# Recognition of a surface-adhesin E family protein by a minibinder

The surface covered by this binder belongs to a surface-adhesin E family protein from Sphingomonadaceae. It combines a strand bearing aliphatic and acidic side chains, an extended loop, and a helix that presents a tyrosine.

Target sequence: MIKVIRKPLTSIVLTASLLVAGPSCAKTKAAAPDWYLVDEIIEDKAPDYRSDIFFADKASIKQEDGYTAVSISQIIMTQDEETSESKVRDLRSRILIDCNEHVYAATEVAEYSKDNKLVTSQSMSLESTEWILPFANSGYVNVFRFACEPDITFGTQKFPGHIQPLTSVMAYLNADWRN

Starting sequence of the 64-residue binder: MELILQLVGKDKDGIIYLDLLLSPDNEVYANLYYEDEEDPEANIEPVSRKEAHKRVREHLKNYR

Backbone model:
């Protein structure tokens, strides 16, 4: 027996558990990710053969204290010109965007290897983090448009909700990403 | 086959999708089709990973 509460007693046995939480569904069970490929920036000239692929999670977009929060994945692929060695890093972050000033601040940053293993992570308080104005040709410009302008449709895509961006990129790019 | 990437675009003829799919044998397939196409699966074709990446880049450029 629960100690029961009254309110739902007549219709809800409970097992106090149901009512307790309050609106914890968003906290105890995160919504499935909704990843969109937002941009790809390519520098294909020696010695900096590099591709940055930006994904943003539409389900993570929330308003916080006048800012727009969004989770992103920036997959960085490089190739050494001399050895042809390829490296892949996945920078996963949660950022706050000031949609009026077009600046962002990262509150969480984590780097994953191509094998989806955590390499490093850091959390920043808003007081200690730096607000950054991205360059005009940065993939962050399209992240801002994606997060701040929800009705805009441009080359973004839907994933099946469970597939991580890194898994998708590695599946179709593999070792031949420059070719 | 498993869908691994779907890009959405829009032109004067409607909404258009580029799908990349992965077979159990680790082969990549591409499919480009309009939303209202009756039998889009008829367009699925195998592509190399290099060709898949090229199509992704072109789709992003064309429908940005």
């Amino acid at each position: 027996m629960i100690k029961v509460i009254r309110k739902p007693l007549t219709s809800i046995v409970l097992t106090a558990s149901l009512l307790v939480a309050g609106p914890s569904c968003a906290k105890t069970k995160a919504a499935a990710p909704d990843w969109y490929l937002v941009d790809e920036i390519i520098e294909d000239k020696a010695p900096d053969y590099r591709s940055d692929i930006f994904f943003a999670d539409k389900a993570s977009i929330k308003q916080e204290d006048g800012y727009t929060a969004v989770s992103i994945s920036q997959i960085i692929m490089t190739q050494d010109e001399e050895t042809s060695e390829s490296k892949v890093r996945d920078l996963r972050s949660r950022i706050l965007i000031d949609c009026n000033e077009h600046v962002y601040a990262a509150t969480e940053v984590a780097e994953y290897s191509k094998d989806n293993k955590l390499v490093t992570s850091q959390s920043m308080s808003l007081e200690s983090t730096e607000w950054i104005l991205p360059f005009a040709n940065s993939g962050y410009v399209n992240v801002f448009r994606f997060a701040c302008e929800p009705d805009i449709t441009f080359g973004t895509q839907k994933f099946p909700g469970h597939i991580q961006p890194l898994t998708s990129v590695m599946a179709y790019l593999n070792a031949d990403w420059r070719n | 086959m498993e869908l691994i990437l779907q890009l959405v675009g829009k032109d004067k003829d409607g909404i258009i999708y580029l799908d990349l799919l992965l077979s159990p044998d680790n082969e990549v397939y591409a499919n480009l089709y309009y939303e209202d196409e009756e039998d889009p699966e008829a367009n699925i074709e195998p592509v190399s990973r290099k060709e898949a990446h090229k199509r992704v880049r072109e789709h992003l450029k064309n429908y940005r």

The binder's first strand meets the target's loop around Gln157 and its helix at Tyr172. The binder's helix also reaches Tyr172 and covers the target strand from Leu37 to Ile42. All structures and effects on binding described here are computed rather than measured.

Each design makes substitutions in the parent sequence, the best binder so far, and these carry forward only if the design improves on it. Substituted residues always belong to the binder, and their contact partners to the target.

## The binder's helix and strands around target Tyr172

The first design makes the helix substitutions R49L, H53Y and L60M. In the parent, Arg49 hydrogen-bonds to the backbone of Ala171 and lies against Tyr172 and Asn174, His53 hydrogen-bonds to Glu40 and touches Leu173, and Leu60 rests on Leu37. Predicted affinity decreases sharply. The variant has no reliable placement on the target, but a plausible cost is that leucine cannot supply the arginine's side-chain hydrogen bond.

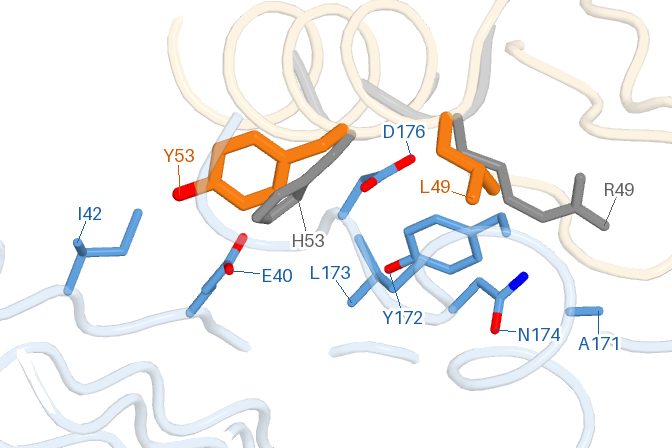
H53Y and R49L overlaid on the parent pose, with old side chains gray, new ones orange, and target residues, including Glu40, Ala171 and Tyr172, blue. Only one of the repeated predictions is pictured each time, with dashes for its possible hydrogen bonds; the discussion ignores those that don't recur across predictions.

E2F, L3Y and K50H introduce aromatic rings. Glu2 has no persistent partner, whereas Leu3 contacts Pro160 and Lys50 contacts Asn179. The combination is predicted to be deleterious. Its binding geometry is uncertain, so the loss cannot be traced to a particular ring.

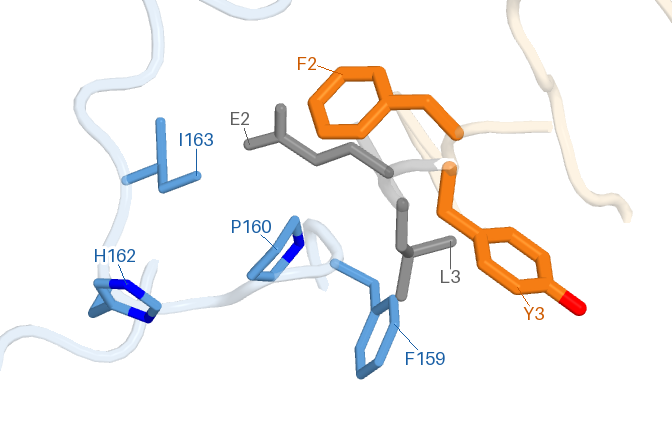
L3Y and E2F beside target Phe159, Pro160, His162 and Ile163.

Next come Q6N, L7F and R57K. Gln6 grazes Gln157, Leu7 sits against Leu37 and Gln157, and Arg57 leans on Ile42. This design is predicted to bind more weakly. No dependable pose emerges, though a rigid phenyl ring may fit poorly in the space that suits leucine.

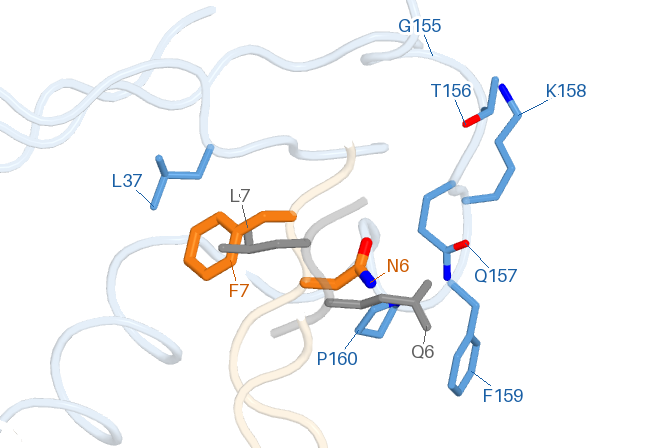
Q6N and L7F with target Leu37 and the loop from Gly155 to Pro160.

L3E, V8R and R49K replace the leucine on Pro160, the valine that touches Gln157 and pairs its backbone with that of Thr156, and the arginine bonded to Ala171. Together they are predicted to diminish binding. The new contacts are unclear; placing charges at formerly hydrophobic contacts could carry a desolvation cost.

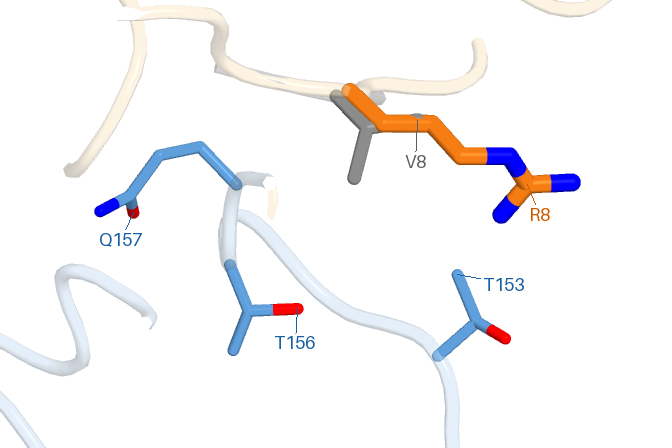
V8R overlaid on the parent pose, near target Thr153, Thr156 and Gln157.

L20W and V28F alter the second and third strands, alongside K50N in the helix. Leu20 lies on Tyr172, Val28 skims Ala171 and Tyr172, and Lys50 meets Asn179. The variant is predicted to bind far more weakly. It cannot be positioned with confidence, but the added rings may crowd the target's helix.

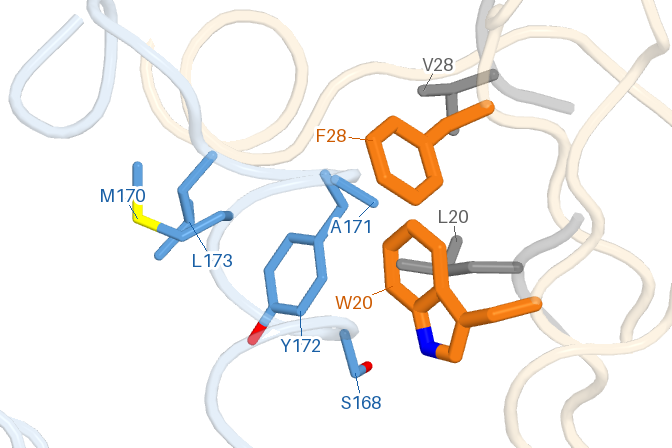
V28F and L20W overlaid on the parent pose, with target Ser168, Ala171 and Tyr172.

## The target's loop and the end of the binder's helix

Q6S and V8A shorten side chains on the first strand, while H59I changes a helix residue with no steady partner. Gln6 only brushes Gln157, and Val8 contacts Gln157 while bonding backbone to backbone with Thr156. The set is predicted to boost binding greatly and gives the new parent sequence.

The binder shifts on the target. Ser6 lightly touches Thr156 and Ile163, Ala8 trades the backbone bond for glancing contact with Phe154 and Gly155, and binder Leu60 gains contact with Asp39. Smaller side chains may let the strand settle differently against the loop, although no substitution is tested alone.

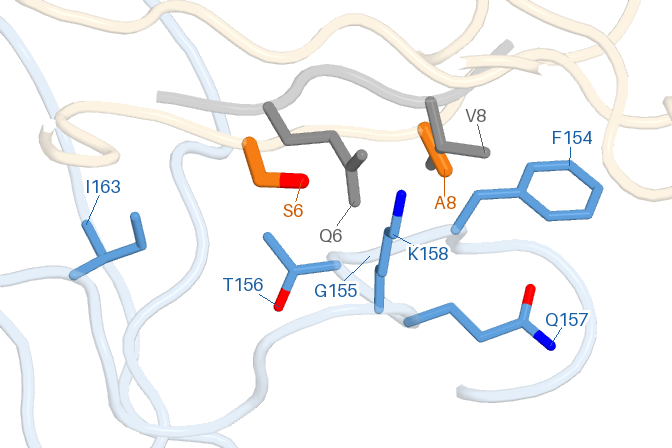
V8A and Q6S with target Phe154 through Lys158 and Ile163.

N26D and Y63N follow. Asn26, in the third strand, has no lasting target contact; Tyr63, in the shifted pose, touches Val38 and hydrogen-bonds through its backbone to Arg145. Predicted affinity increases, and both substitutions join the parent sequence.

Asn63 keeps the backbone bond and lies against Phe154, while Asp26 remains without a partner. Elsewhere, binder Ser6 and Ala8 now meet Gln157, and Ser6 hydrogen-bonds to the backbone of Phe159. A smaller residue at 63 may allow closer seating along the loop, though an effect of the added charge at 26 cannot be excluded.

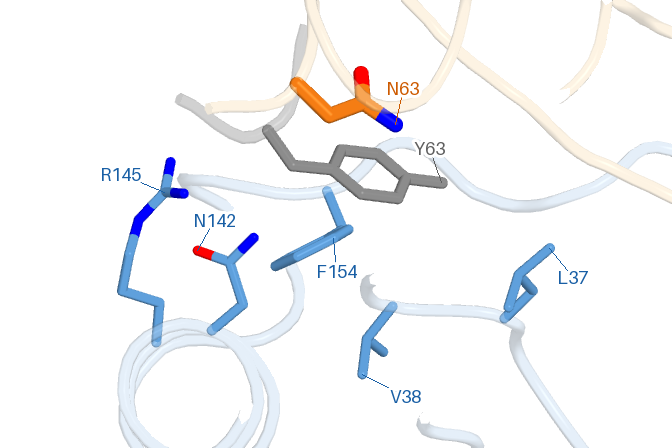
Y63N among target Val38, Asn142, Arg145 and Phe154.

A8V, H53R and N63Y restore two starting residues and lengthen a helix side chain. In the parent, Ala8 touches Gln157, His53 engages Glu40 and Leu173, and Asn63 meets Arg145 and Phe154. The design is predicted to be strongly deleterious, and its pose is unreliable. Arginine could in principle pair with Glu40 but may be too long here, and the reversions may undo the fit along the loop.

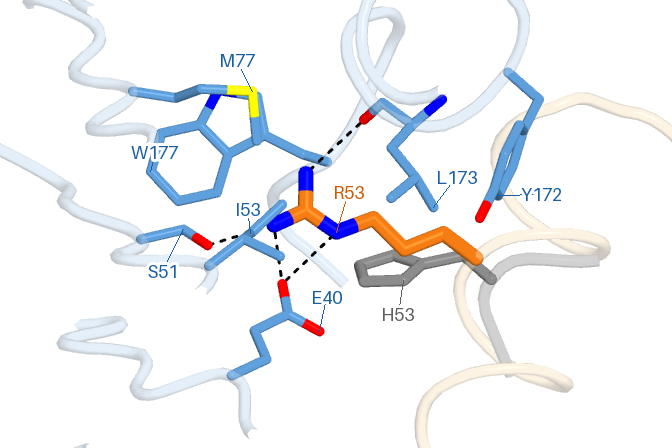
H53R with target Glu40, Tyr172, Leu173 and Trp177.

Another design combines I4L, S6Y and N63Q. Ile4 rests on Ala171 and Tyr172 with its backbone bonded to Ser168, Ser6 bonds to the Phe159 backbone, and Asn63 contacts Arg145 and Phe154. Predicted affinity decreases steeply. Without a trustworthy pose the cause is tentative, but tyrosine is unlikely to place its hydroxyl where serine does.

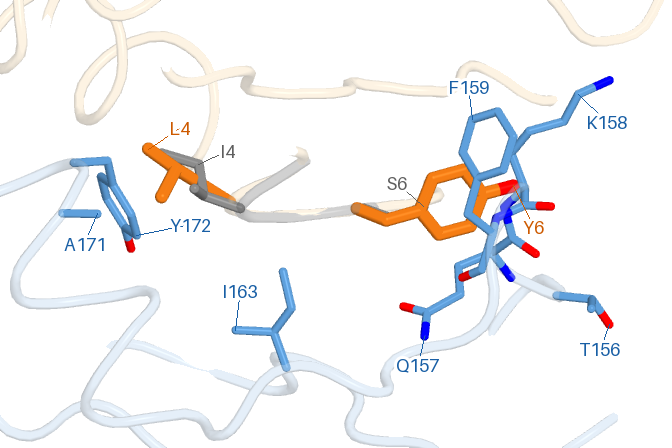
S6Y and I4L overlaid on the parent pose, near target Gln157, Phe159, Ala171 and Tyr172.

## The target's acidic strand and the binder's periphery

A8L, L60Y and R64E affect the alanine on Gln157, the leucine spanning Leu37, Asp39 and Glu40, and the terminal arginine, which forms a salt bridge with Asp39 and a hydrogen bond to the Glu40 backbone. These substitutions are predicted to diminish binding severely. The complex is poorly defined, but glutamate facing an acidic strand would likely turn attraction into repulsion.

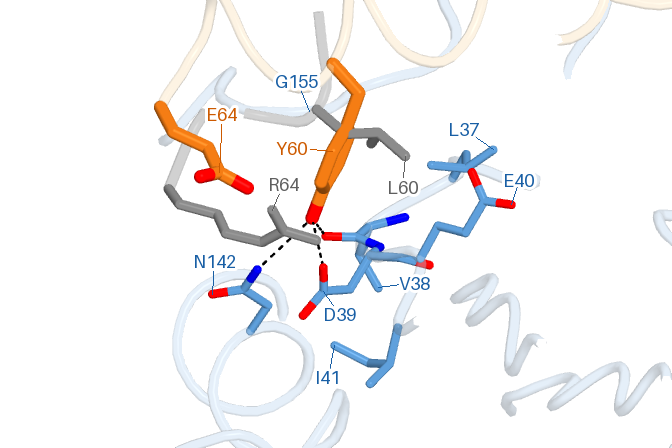
L60Y and R64E along target Leu37 through Ile41.

E37D and E45Q change binder loop residues, neither in steady contact with the target. The pair is predicted to be highly deleterious. The replacements also lack partners, yet the binder moves, its Ile4 losing Tyr172 and its Leu5 losing Phe55. Local contacts do not explain this movement.

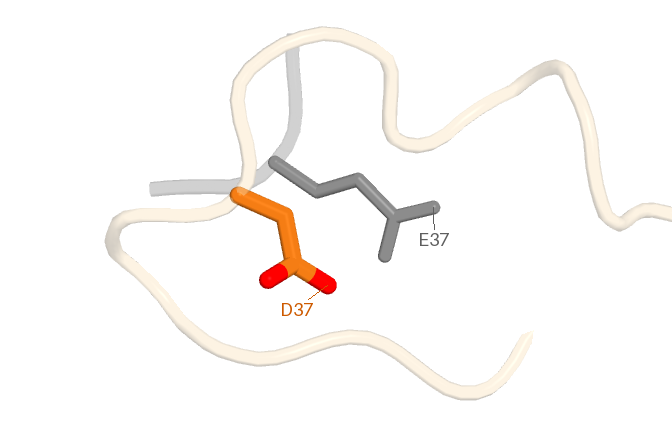
E37D in the binder, with no target residue near enough to be drawn.

L20Y puts a phenol in place of the leucine on Tyr172, and R64A truncates the arginine that engages Asp39 and Glu40. A large decrease in predicted affinity follows, with no well-defined pose. Alanine cannot form the salt bridge, and tyrosine, like tryptophan earlier, may be too bulky at position 20.

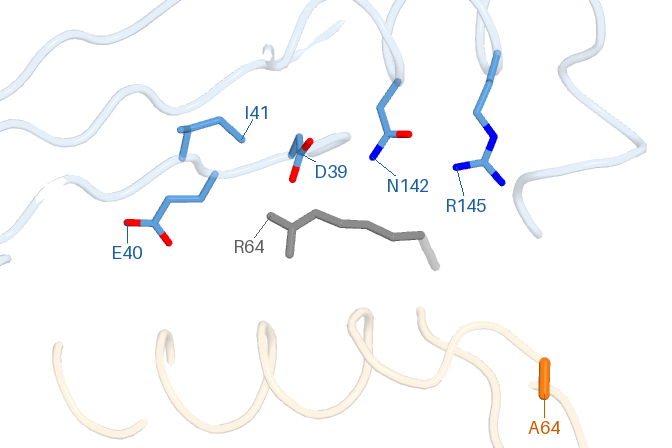
R64A overlaid on the parent pose, beside target Asp39, Glu40 and Arg145.

## The binder's sheet along target Gln157 to Phe159

A8L appears again, now with Y33W and R57L. Ala8 contacts Gln157, Tyr33 in the third strand grazes Lys158 and Phe159, and Arg57 lies on Ile42. This variant is predicted to bind much more weakly.

Leu8 meets Phe154 and Gly155, Trp33 rests on Lys158, Leu57 touches Glu40 and Ile42, and binder Lys50 gains a hydrogen bond to the Asn179 backbone. Binder Ser6, however, loses its bond to Phe159. The added bulk may disturb the fit along the loop at a cost that the new contacts do not repay.

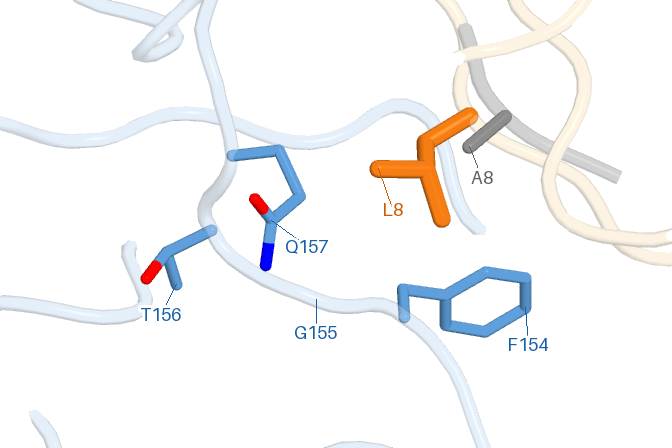
A8L against target Phe154, Gly155, Thr156 and Gln157.

S6R, L32M and R64K replace the serine engaging Gln157 and Phe159, a third-strand leucine without a steady partner, and the arginine on Asp39 and Glu40. They are predicted to diminish binding greatly. Arg6 still touches Gln157, Met32 has no partner, and Lys64 preserves the salt bridge. The hydrogen bonds to the Phe159 and Glu40 backbones disappear, as does the contact of binder Ala8 with Gln157, suggesting that charge pairing alone does not maintain the fit.

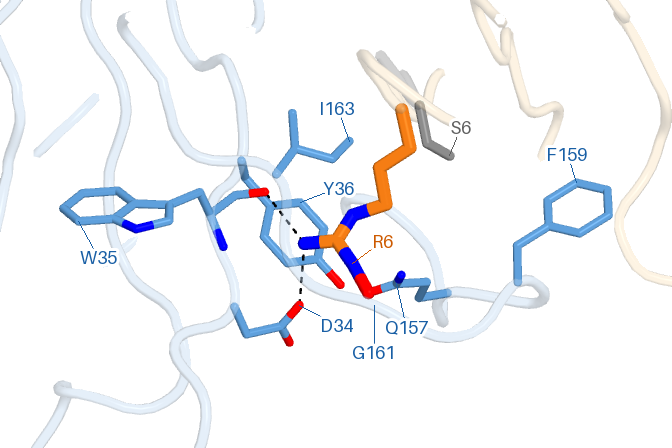
S6R with target Asp34, Tyr36, Gln157 and Phe159.

In the design bearing L3H, I4V and L60F, the outgoing residues are Leu3 on Phe159, Ile4 on Ala171 and Tyr172, and Leu60 on Leu37, Asp39 and Glu40. Predicted affinity decreases markedly, leaving the pose uncertain. These aliphatic sites may depend on shape as well as hydrophobicity.

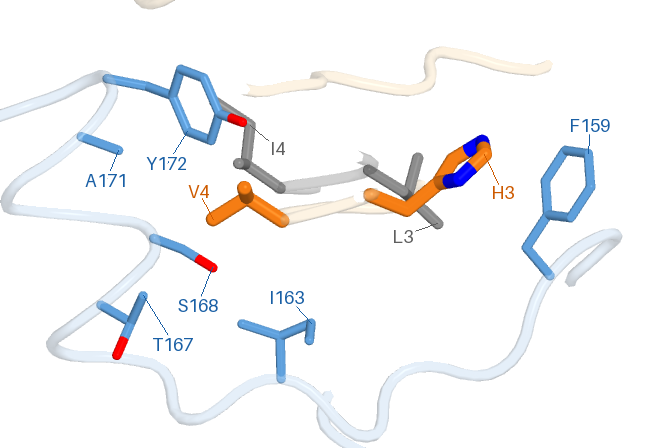
I4V and L3H near target Phe159, Ser168, Ala171 and Tyr172.

L5M, Y17F and D19N modify the first two strands. Leu5 nestles among Leu37, Phe55 and Tyr172, Tyr17 lies along Gln157 and Lys158, and Asp19 touches Phe159. The resulting binder is predicted to bind far more weakly.

Met5 keeps the leucine's partners, Phe17 moves to Phe159, and Asn19 has no steady contact. As the pose shifts, binder His53 gains Tyr172, but Leu3 loses Phe159 and Ser6 loses both Gln157 and its bond to Phe159. The hydroxyl at 17 or the charge at 19 may help align the sheet with the loop.

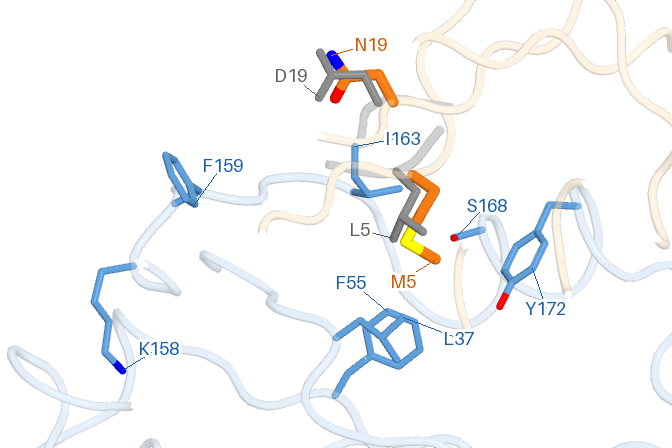
L5M and D19N with target Leu37, Phe55, Phe159 and Tyr172.

## The interface as a whole

The best design carries Q6S, V8A, N26D, H59I and Y63N. It is predicted to bind much more tightly than the starting binder, with a confidently modelled interface.

Final sequence: MELILSLAGKDKDGIIYLDLLLSPDDEVYANLYYEDEEDPEANIEPVSRKEAHKRVREILKNNR

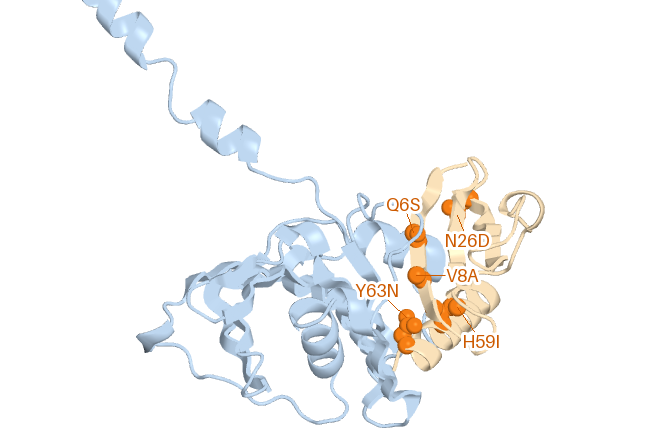
The final complex, with the target pale blue, the binder pale orange, and side chains that differ from the start as orange spheres.

The predictions favor small residues facing the target's loop: serine at binder position 6, bonded to the Phe159 backbone, alanine at 8 against Gln157, and asparagine at 63 beside Phe154. Binder Leu3, Tyr17 and Asp19 extend this contact. Aliphatic side chains at binder positions 4, 5, 7, 20, 56 and 60 cover the hydrophobic surface around target Leu37, Phe55 and Tyr172. The favored polar anchors are binder Arg49 at the Ala171 backbone, His53 at Glu40, and Arg64, which reaches both Asp39 and the Glu40 backbone.

Because substitutions are always combined, preferences at single positions remain inferences. With that limit, the predictions argue against bulk at binder positions 6 and 8, aromatic rings at 7, 20 and 60, and replacement of the polar anchors, even by lysine for arginine. They favor a binder that preserves its hydrogen bonds to the target's backbone over one that adds contact through larger side chains.